Interviewer: The target is a stress-response A/B barrel domain-containing protein from Pleurotus ostreatus.

Target sequence: MTYIHFALSKFKPEVDAAAKDAIFQKAGELVKQLDVPGLIRVHAGPPADPTYAGGYEFALTAEFEDIRGFQAYLPHPAHIKLLKLTKGLTIPSSLISYQIDTSKKVAAKL

Starting nanobody, numbered sequentially: DVQLQASGGGSVQAGGSLRLSCVASQNIAKVYTFGWYRQVPGSQRERVALILLDFTFYAGSVEGRFTISRDNAKNSIYLQMNNLKPEDSAVYYCRASRGKAYWGQGTQVTVSS

Folding the sequences together gives this model.
């Protein structure tokens, strides 16, 4: 059973291709610094195929053993640096922060 | 179109410093991405530093030694290069972009051991 976090954002119009490339390089360095207990995996990147991405260009996903890992991730220095990087260069109203708790049962109704 | 004039290259001993300057031909808005790139013969041009708004980005090989800055009043960007190493020897190019990219001519930096 895991706790899966997603964060998606759209870049500001000023952020061109060269700036996006630099941002993803920095984000890749920062996610490697996440030594959070219970972190299973983390990735940050652009959409592999932008066709159905709704104009979203930055995504981070992080998977934890349970919610306690996510709670420890939130104040982690590398996450704070990611927030500073993305908040300054993304459209604030575009932010999606979404979590799936796979320990919760979802009932199907027919 | 934006025209860019790069200067400040030269020869220096390892451990030394140089300051590159790049002057734009027109009032550069703070919405442009500015950067310095470098190229050695036989290799692709690599990104060294970028600045957009108040955010700066550096190649890992130069972080802590190089500083990019912008002076909008002088239509200029700068690269302060400290603690230079022989592997920093290259032709340095400034670049400005906002979708379309504009390049300055190169300025040679040579660092001898």
């Amino acid at each position: 059973m895991t706790y899966i976090h997603f964060a998606l954002s759209k870049f500001k119009p000023e952020v061109d291709a060269a700036a996006k490339d630099a941002i993803f390089q920095k984000a890749g360095e920062l996610v490697k610094q996440l030594d959070v207990p219970g972190l299973i995996r983390v990735h940050a990147g652009p959409p592999a195929d932008p066709t159905y991405a709704g104009g979203y260009e930055f995504a981070l996903t992080a998977e934890f053993e349970d919610i306690r890992g996510f709670q420890a991730y939130l104040p982690h220095p590398a996450h704070i640096k990611l927030l500073k990087l993305t908040k300054g260069l993304t459209i604030p109203s575009s932010l999606i922060s979404y979590q799936i708790d796979t320990s919760k049962k979802v009932a199907a109704k027919l | 179109d934006v025209q860019l004039q790069a200067s400040g290259g030269g020869s220096v001993q390892a451990g030394g410093s140089l300051r590159l300057s790049c002057v734009a031909s027109q009032n550069i808005a703070k919405v442009y991405t500015f950067g310095w790139y470098r190229q050695v013969p036989g290799s692709q041009r690599e990104r060294v530093a970028l600045i957009l708004l108040d955010f700066t980005f550096y190649a890992g090989s130069v972080e802590g030694r190089f500083t990019i800055s912008r002076d909008n009043a002088k239509n200029s960007i700068y690269l302060q290069m400290n603690n230079l190493k022989p592997e920093d020897s290259a032709v340095y190019y400034c670049r400005a972009s906002r979708g379309k990219a504009y390049w300055g001519q190169g300025t040679q930096v040579t660092v001898s051991s």

Designer: Every structure and every rise or fall in binding here is a computed prediction, unconfirmed by measurement.

Interviewer: The first round changes the binder's T to K at position 33, F to D at 55 and S to G at 97. What happens?

Designer: A large predicted loss. Binder T33 in CDR1 and S97 in CDR3 originally hydrogen-bond to target D16, while F55 in CDR2 rests against target G88 and L89. The variant has no reliable placement, so its contacts cannot explain the loss.

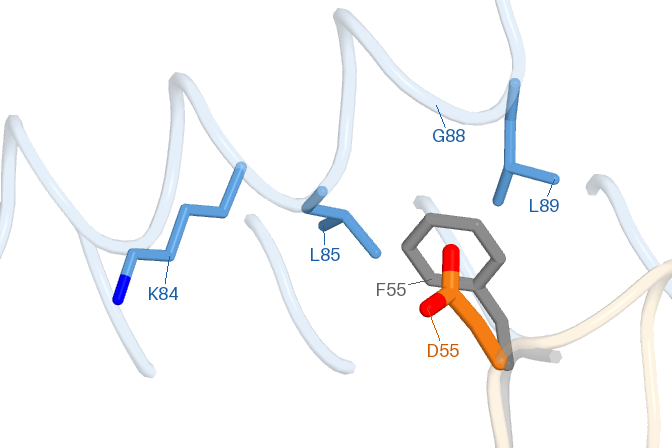
F to D at position 55, overlaid on the earlier pose near target K84, L85, G88 and L89, with the old side chain gray, the new orange and target residues blue. These views use one predicted model apiece and draw its polar contacts as dashes; the text counts only contacts that most of the models share.

Interviewer: And V to H at position 31 with S to Q at 97?

Designer: Less likely to bind, by the model. The replaced residues meet target E14 and D16, but how their bulkier successors sit is uncertain. The starting design remains the running best.

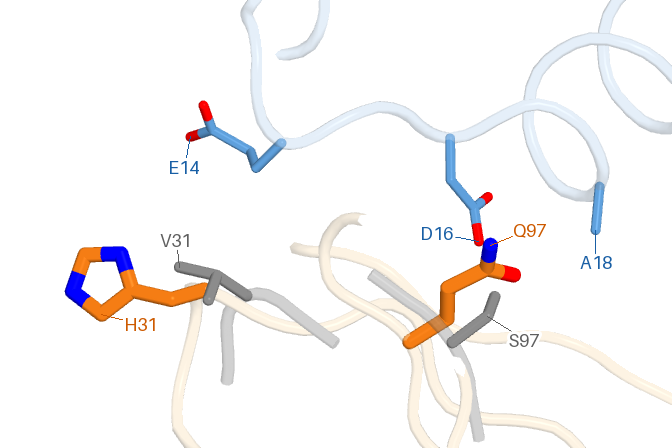
V to H at position 31 and S to Q at 97, near target E14, D16 and A18.

Interviewer: What about D to E at position 54 and F to V at 57, both in CDR2?

Designer: That pair is expected to enhance affinity and is carried forward. Binder E54 grazes target K84, where D54 had no stable partner. Binder F57 lay against target A22, I23 and L85, whereas V57 meets Q25 and K26. The whole pose shifts: binder Y32 engages target E14 and L89, while binder V31 and T33 release target E14 and D16. The smaller valine may allow this reseating, though neither substitution is isolated.

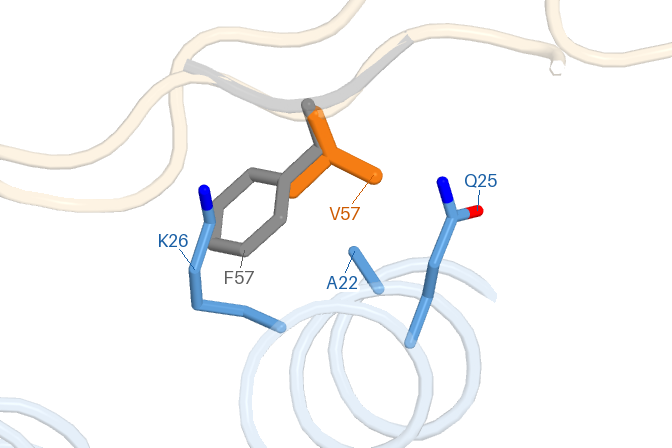
F to V at position 57, with the old binder overlaid on the new pose, near target A22, Q25 and K26.

Interviewer: Then Y to I at position 32?

Designer: A predicted gain, giving a new running best. The tyrosine hydrogen-bonds to target E14 and leans on E14 and L89. Isoleucine gives up that bond and nestles against E14 and V15, suggesting that a compact hydrophobic fit matters more here.

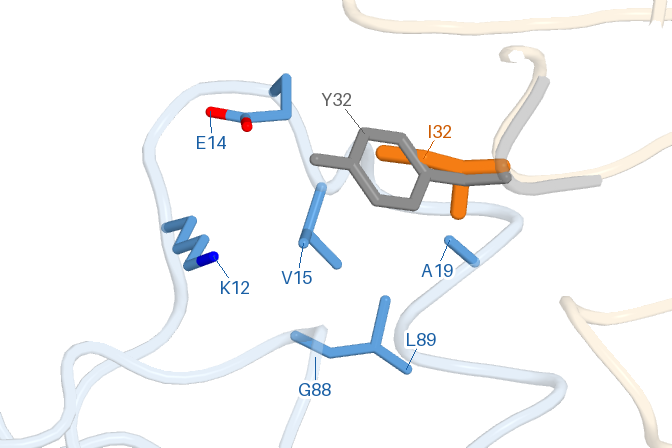
Y to I at position 32, near target E14, V15 and L89.

Interviewer: How about L to I at position 52 and L to N at 53?

Designer: They come out ahead in the prediction, and both stay. Binder L52 contacts target A22 and I23, while I52 spans A19, I23 and L89. Binder N53 trades leucine's contact with target L89 for hydrogen bonds to the backbone of K84, L85 and K87. An amide plausibly suits this helix end, where backbone groups lack partners. Binder I32 also reaches target L89, so the credit cannot be divided.

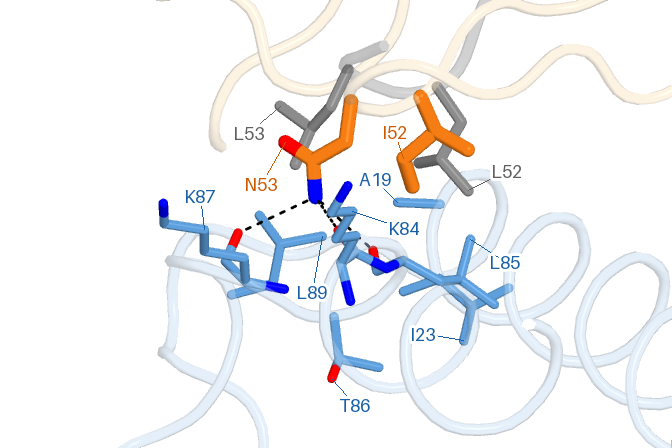
L to I at position 52 and L to N at 53, near target A19, I23, K84, L85, K87 and L89.

Interviewer: What follows from N to G at position 53, R to K at 95 and R to S at 98?

Designer: Predicted affinity falls sharply. Glycine cannot make the bonds from binder N53 to the target backbone. In CDR3, R95 and R98 form salt bridges with target D16 and E14, but their replacements only skim the surface. Even lysine, still positive, loses its bridge. Any of these losses could contribute.

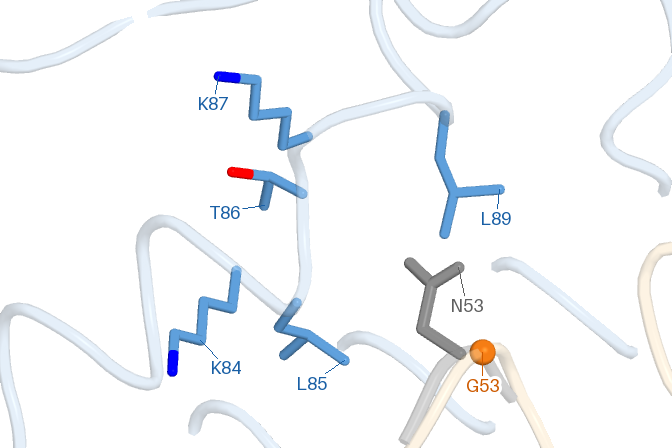
N to G at position 53, near target K84, L85, K87 and L89.

Interviewer: And F to Y at position 55 alone?

Designer: It is expected to reduce affinity. Binder F55 now lies among target K26, K81, K84 and L85, where lysine's hydrocarbon stems can cradle a ring. Tyrosine keeps those contacts and adds a hydrogen bond to the K81 backbone, so the contacts don't explain the loss.

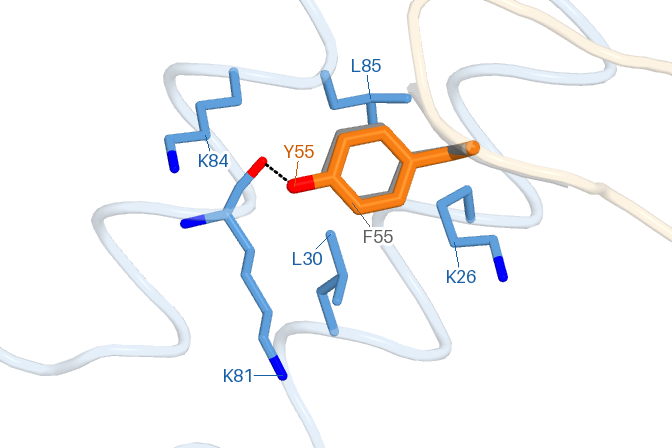
F to Y at position 55, near target K26, K81, K84 and L85.

Interviewer: Suppose we take I to A at position 32, E to F at 54 and F to W at 55?

Designer: That falls far behind in the prediction. Alanine shortens the side chain covering target E14, V15 and L89, and two bulkier residues arrive in CDR2, beside target K84. Crowding is possible, but the model finds no dependable pose to support it.

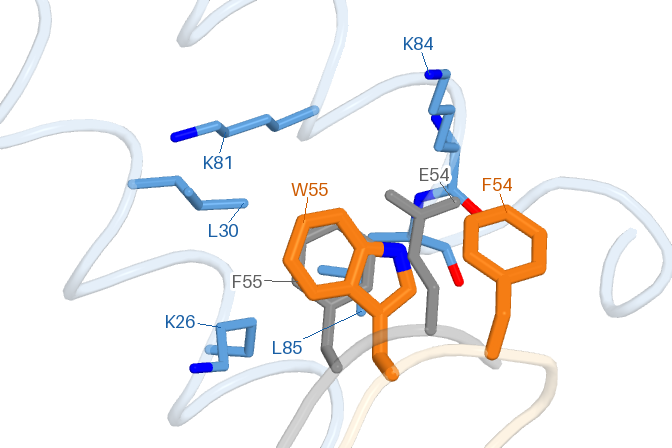
E to F at position 54 and F to W at 55, near target K26, K81, K84 and L85.

Interviewer: What does V to L at position 57 do?

Designer: It brings a predicted loss. Both side chains touch target A22, Q25 and K26, but the backbone of binder Y58 loses its hydrogen bond to target Q25. Binder E63 also leaves the similarly charged target E29, apparently without compensating. Since valine is also favored over phenylalanine in the earlier pair, this site may have little room.

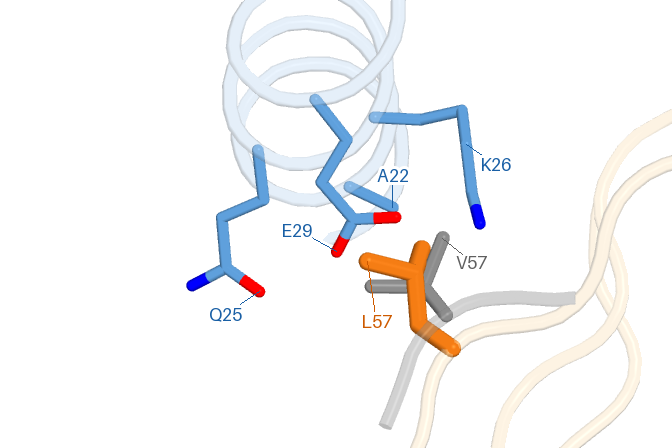
V to L at position 57, near target A22, Q25 and K26.

Interviewer: And I to P at position 52 with F to V at 55?

Designer: Much less likely to bind, by the model. Both substitutions replace hydrophobic anchors, one on target A19, I23 and L89, the other among the target's lysines. Proline might also distort CDR2, but the placement is too uncertain to tell.

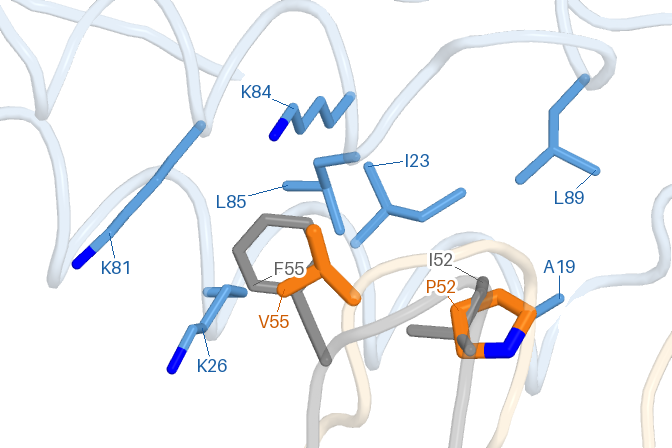
I to P at position 52 and F to V at 55, near target A19, I23, K26, L85 and L89.

Interviewer: What if F to V at position 55 comes with R to K at 98?

Designer: This comes out behind the running best in the prediction. Binder V55 keeps the ring's partners, but binder I52 slips from target A19, I23 and L89 onto L85. Binder K98 merely brushes target E14, losing arginine's salt bridge. Either substitution could be responsible.

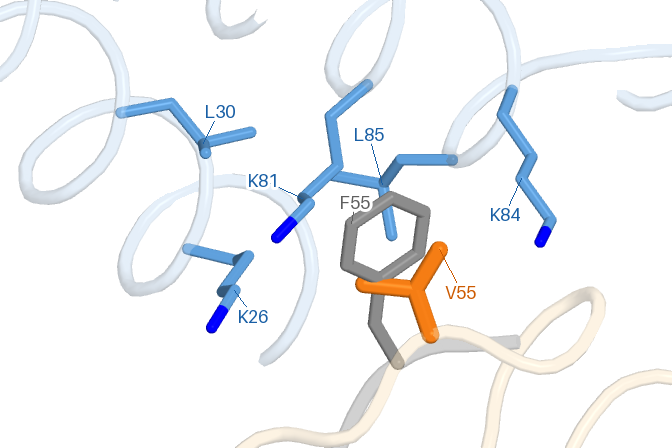
F to V at position 55, near target K26, K81, K84 and L85.

Interviewer: How do L to I at position 50, N to E at 53 and R to N at 95 fare?

Designer: They give a large predicted loss. Binder position 50 hardly meets target A22 either way. Binder E53 rests on target L89 without asparagine's backbone bonds, perhaps because a carboxylate cannot donate hydrogens to carbonyls. Binder N95 loses the salt bridge to target D16. As in the sixth round, positions 53 and 95 change together, so their effects are inseparable.

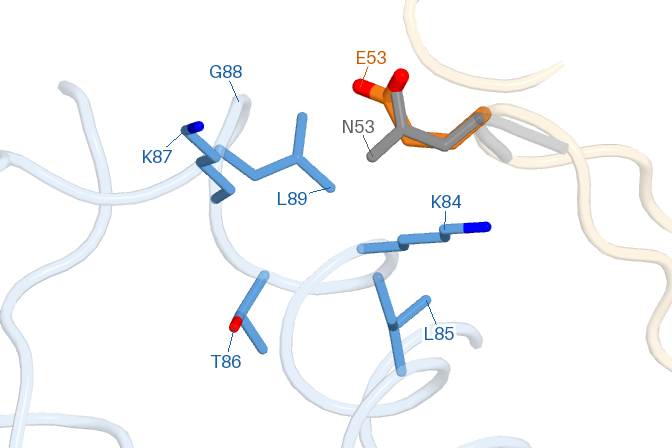
N to E at position 53, near target K84, L85, K87 and L89.

Interviewer: And F to G at position 55?

Designer: Removing the ring is expected to reduce affinity. Glycine makes only glancing contact with target K26 and L85. Binder N53 picks up contact with target L85, but probably cannot replace the buried surface.

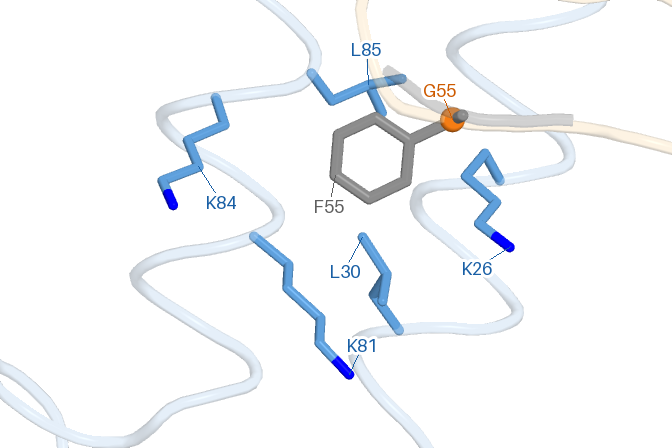
F to G at position 55, near target K26, K81, K84 and L85.

Interviewer: What about V to L at position 31, F to L at 34 and S to A at 97?

Designer: More likely to bind, by the model, so this becomes the running best. The contacts don't show why. Neither CDR1 position steadily touches the target before or after. Binder A97 loses serine's hydrogen bond to target D16, and framework R47 loses its salt bridge to target D21. Those bonds appear dispensable in this setting.

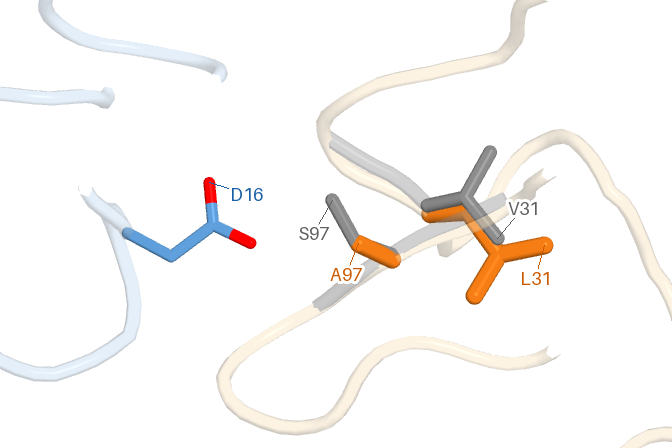
V to L at position 31 and S to A at 97, with target D16.

Interviewer: Then F to E at position 55 and G to T at 99?

Designer: A steep predicted loss. Despite the nearby lysines, binder E55 forms no salt bridge and keeps only target K81 and L85. Binder T99 presses against target E14, replacing glycine's backbone-to-backbone hydrogen bond. Binder I52 also loses target A19 and L89, so the cost may be spread over several sites.

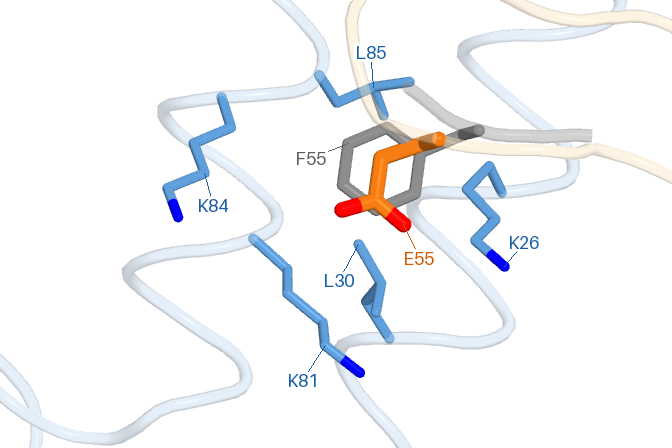
F to E at position 55, near target K26, K81, K84 and L85.

Interviewer: And F to R at position 55 with T to Q at 56?

Designer: They are expected to reduce affinity greatly. Binder R55 leaves the ring's site to bond with the backbone of target K84 and K87, while binder N53 loses its bond to K84. Binder Q56 drops threonine's backbone bond to target K26, and binder I32 loses target V15 and L89. Positive charge among lysines may be unwelcome, though it is not isolated here.

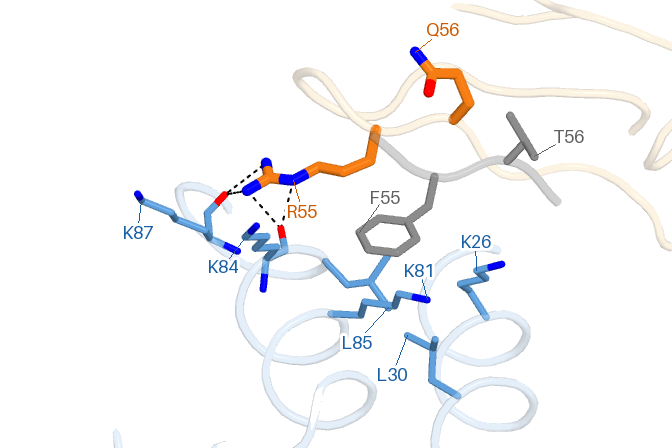
F to R at position 55 and T to Q at 56, near target K26, K84, L85 and K87.

Interviewer: Which design is best overall?

Designer: The one from round fourteen, far ahead of the start in the prediction and with a confidently modelled interface. It carries binder L31, I32, L34, I52, N53, E54, V57 and A97.

Final sequence: DVQLQASGGGSVQAGGSLRLSCVASQNIAKLITLGWYRQVPGSQRERVALIINEFTVYAGSVEGRFTISRDNAKNSIYLQMNNLKPEDSAVYYCRAARGKAYWGQGTQVTVSS

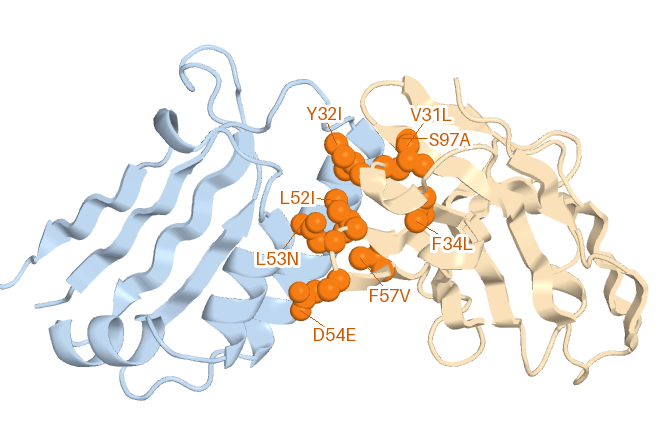
The final complex, with the target pale blue, the binder pale orange and side chains that differ from the start as orange spheres.

Interviewer: What does this target want from a binder?

Designer: The predictions favor compact, branched hydrophobic side chains at binder positions 32, 52 and 57: isoleucine against target E14, V15 and L89, isoleucine against A19, I23 and L89, and valine against A22, Q25 and K26. Position 55 prefers phenylalanine among target K26, K81, K84 and L85. On evidence from combined substitutions, they also favor binder N53 bonding to the target backbone, R95 and R98 pairing with target D16 and E14, and G99 meeting the E14 backbone.

They disfavor enlarging binder V57, replacing F55, even with tyrosine, and combinations that strip away the asparagine or arginines. An extra hydrogen bond alone is no assurance of a predicted gain.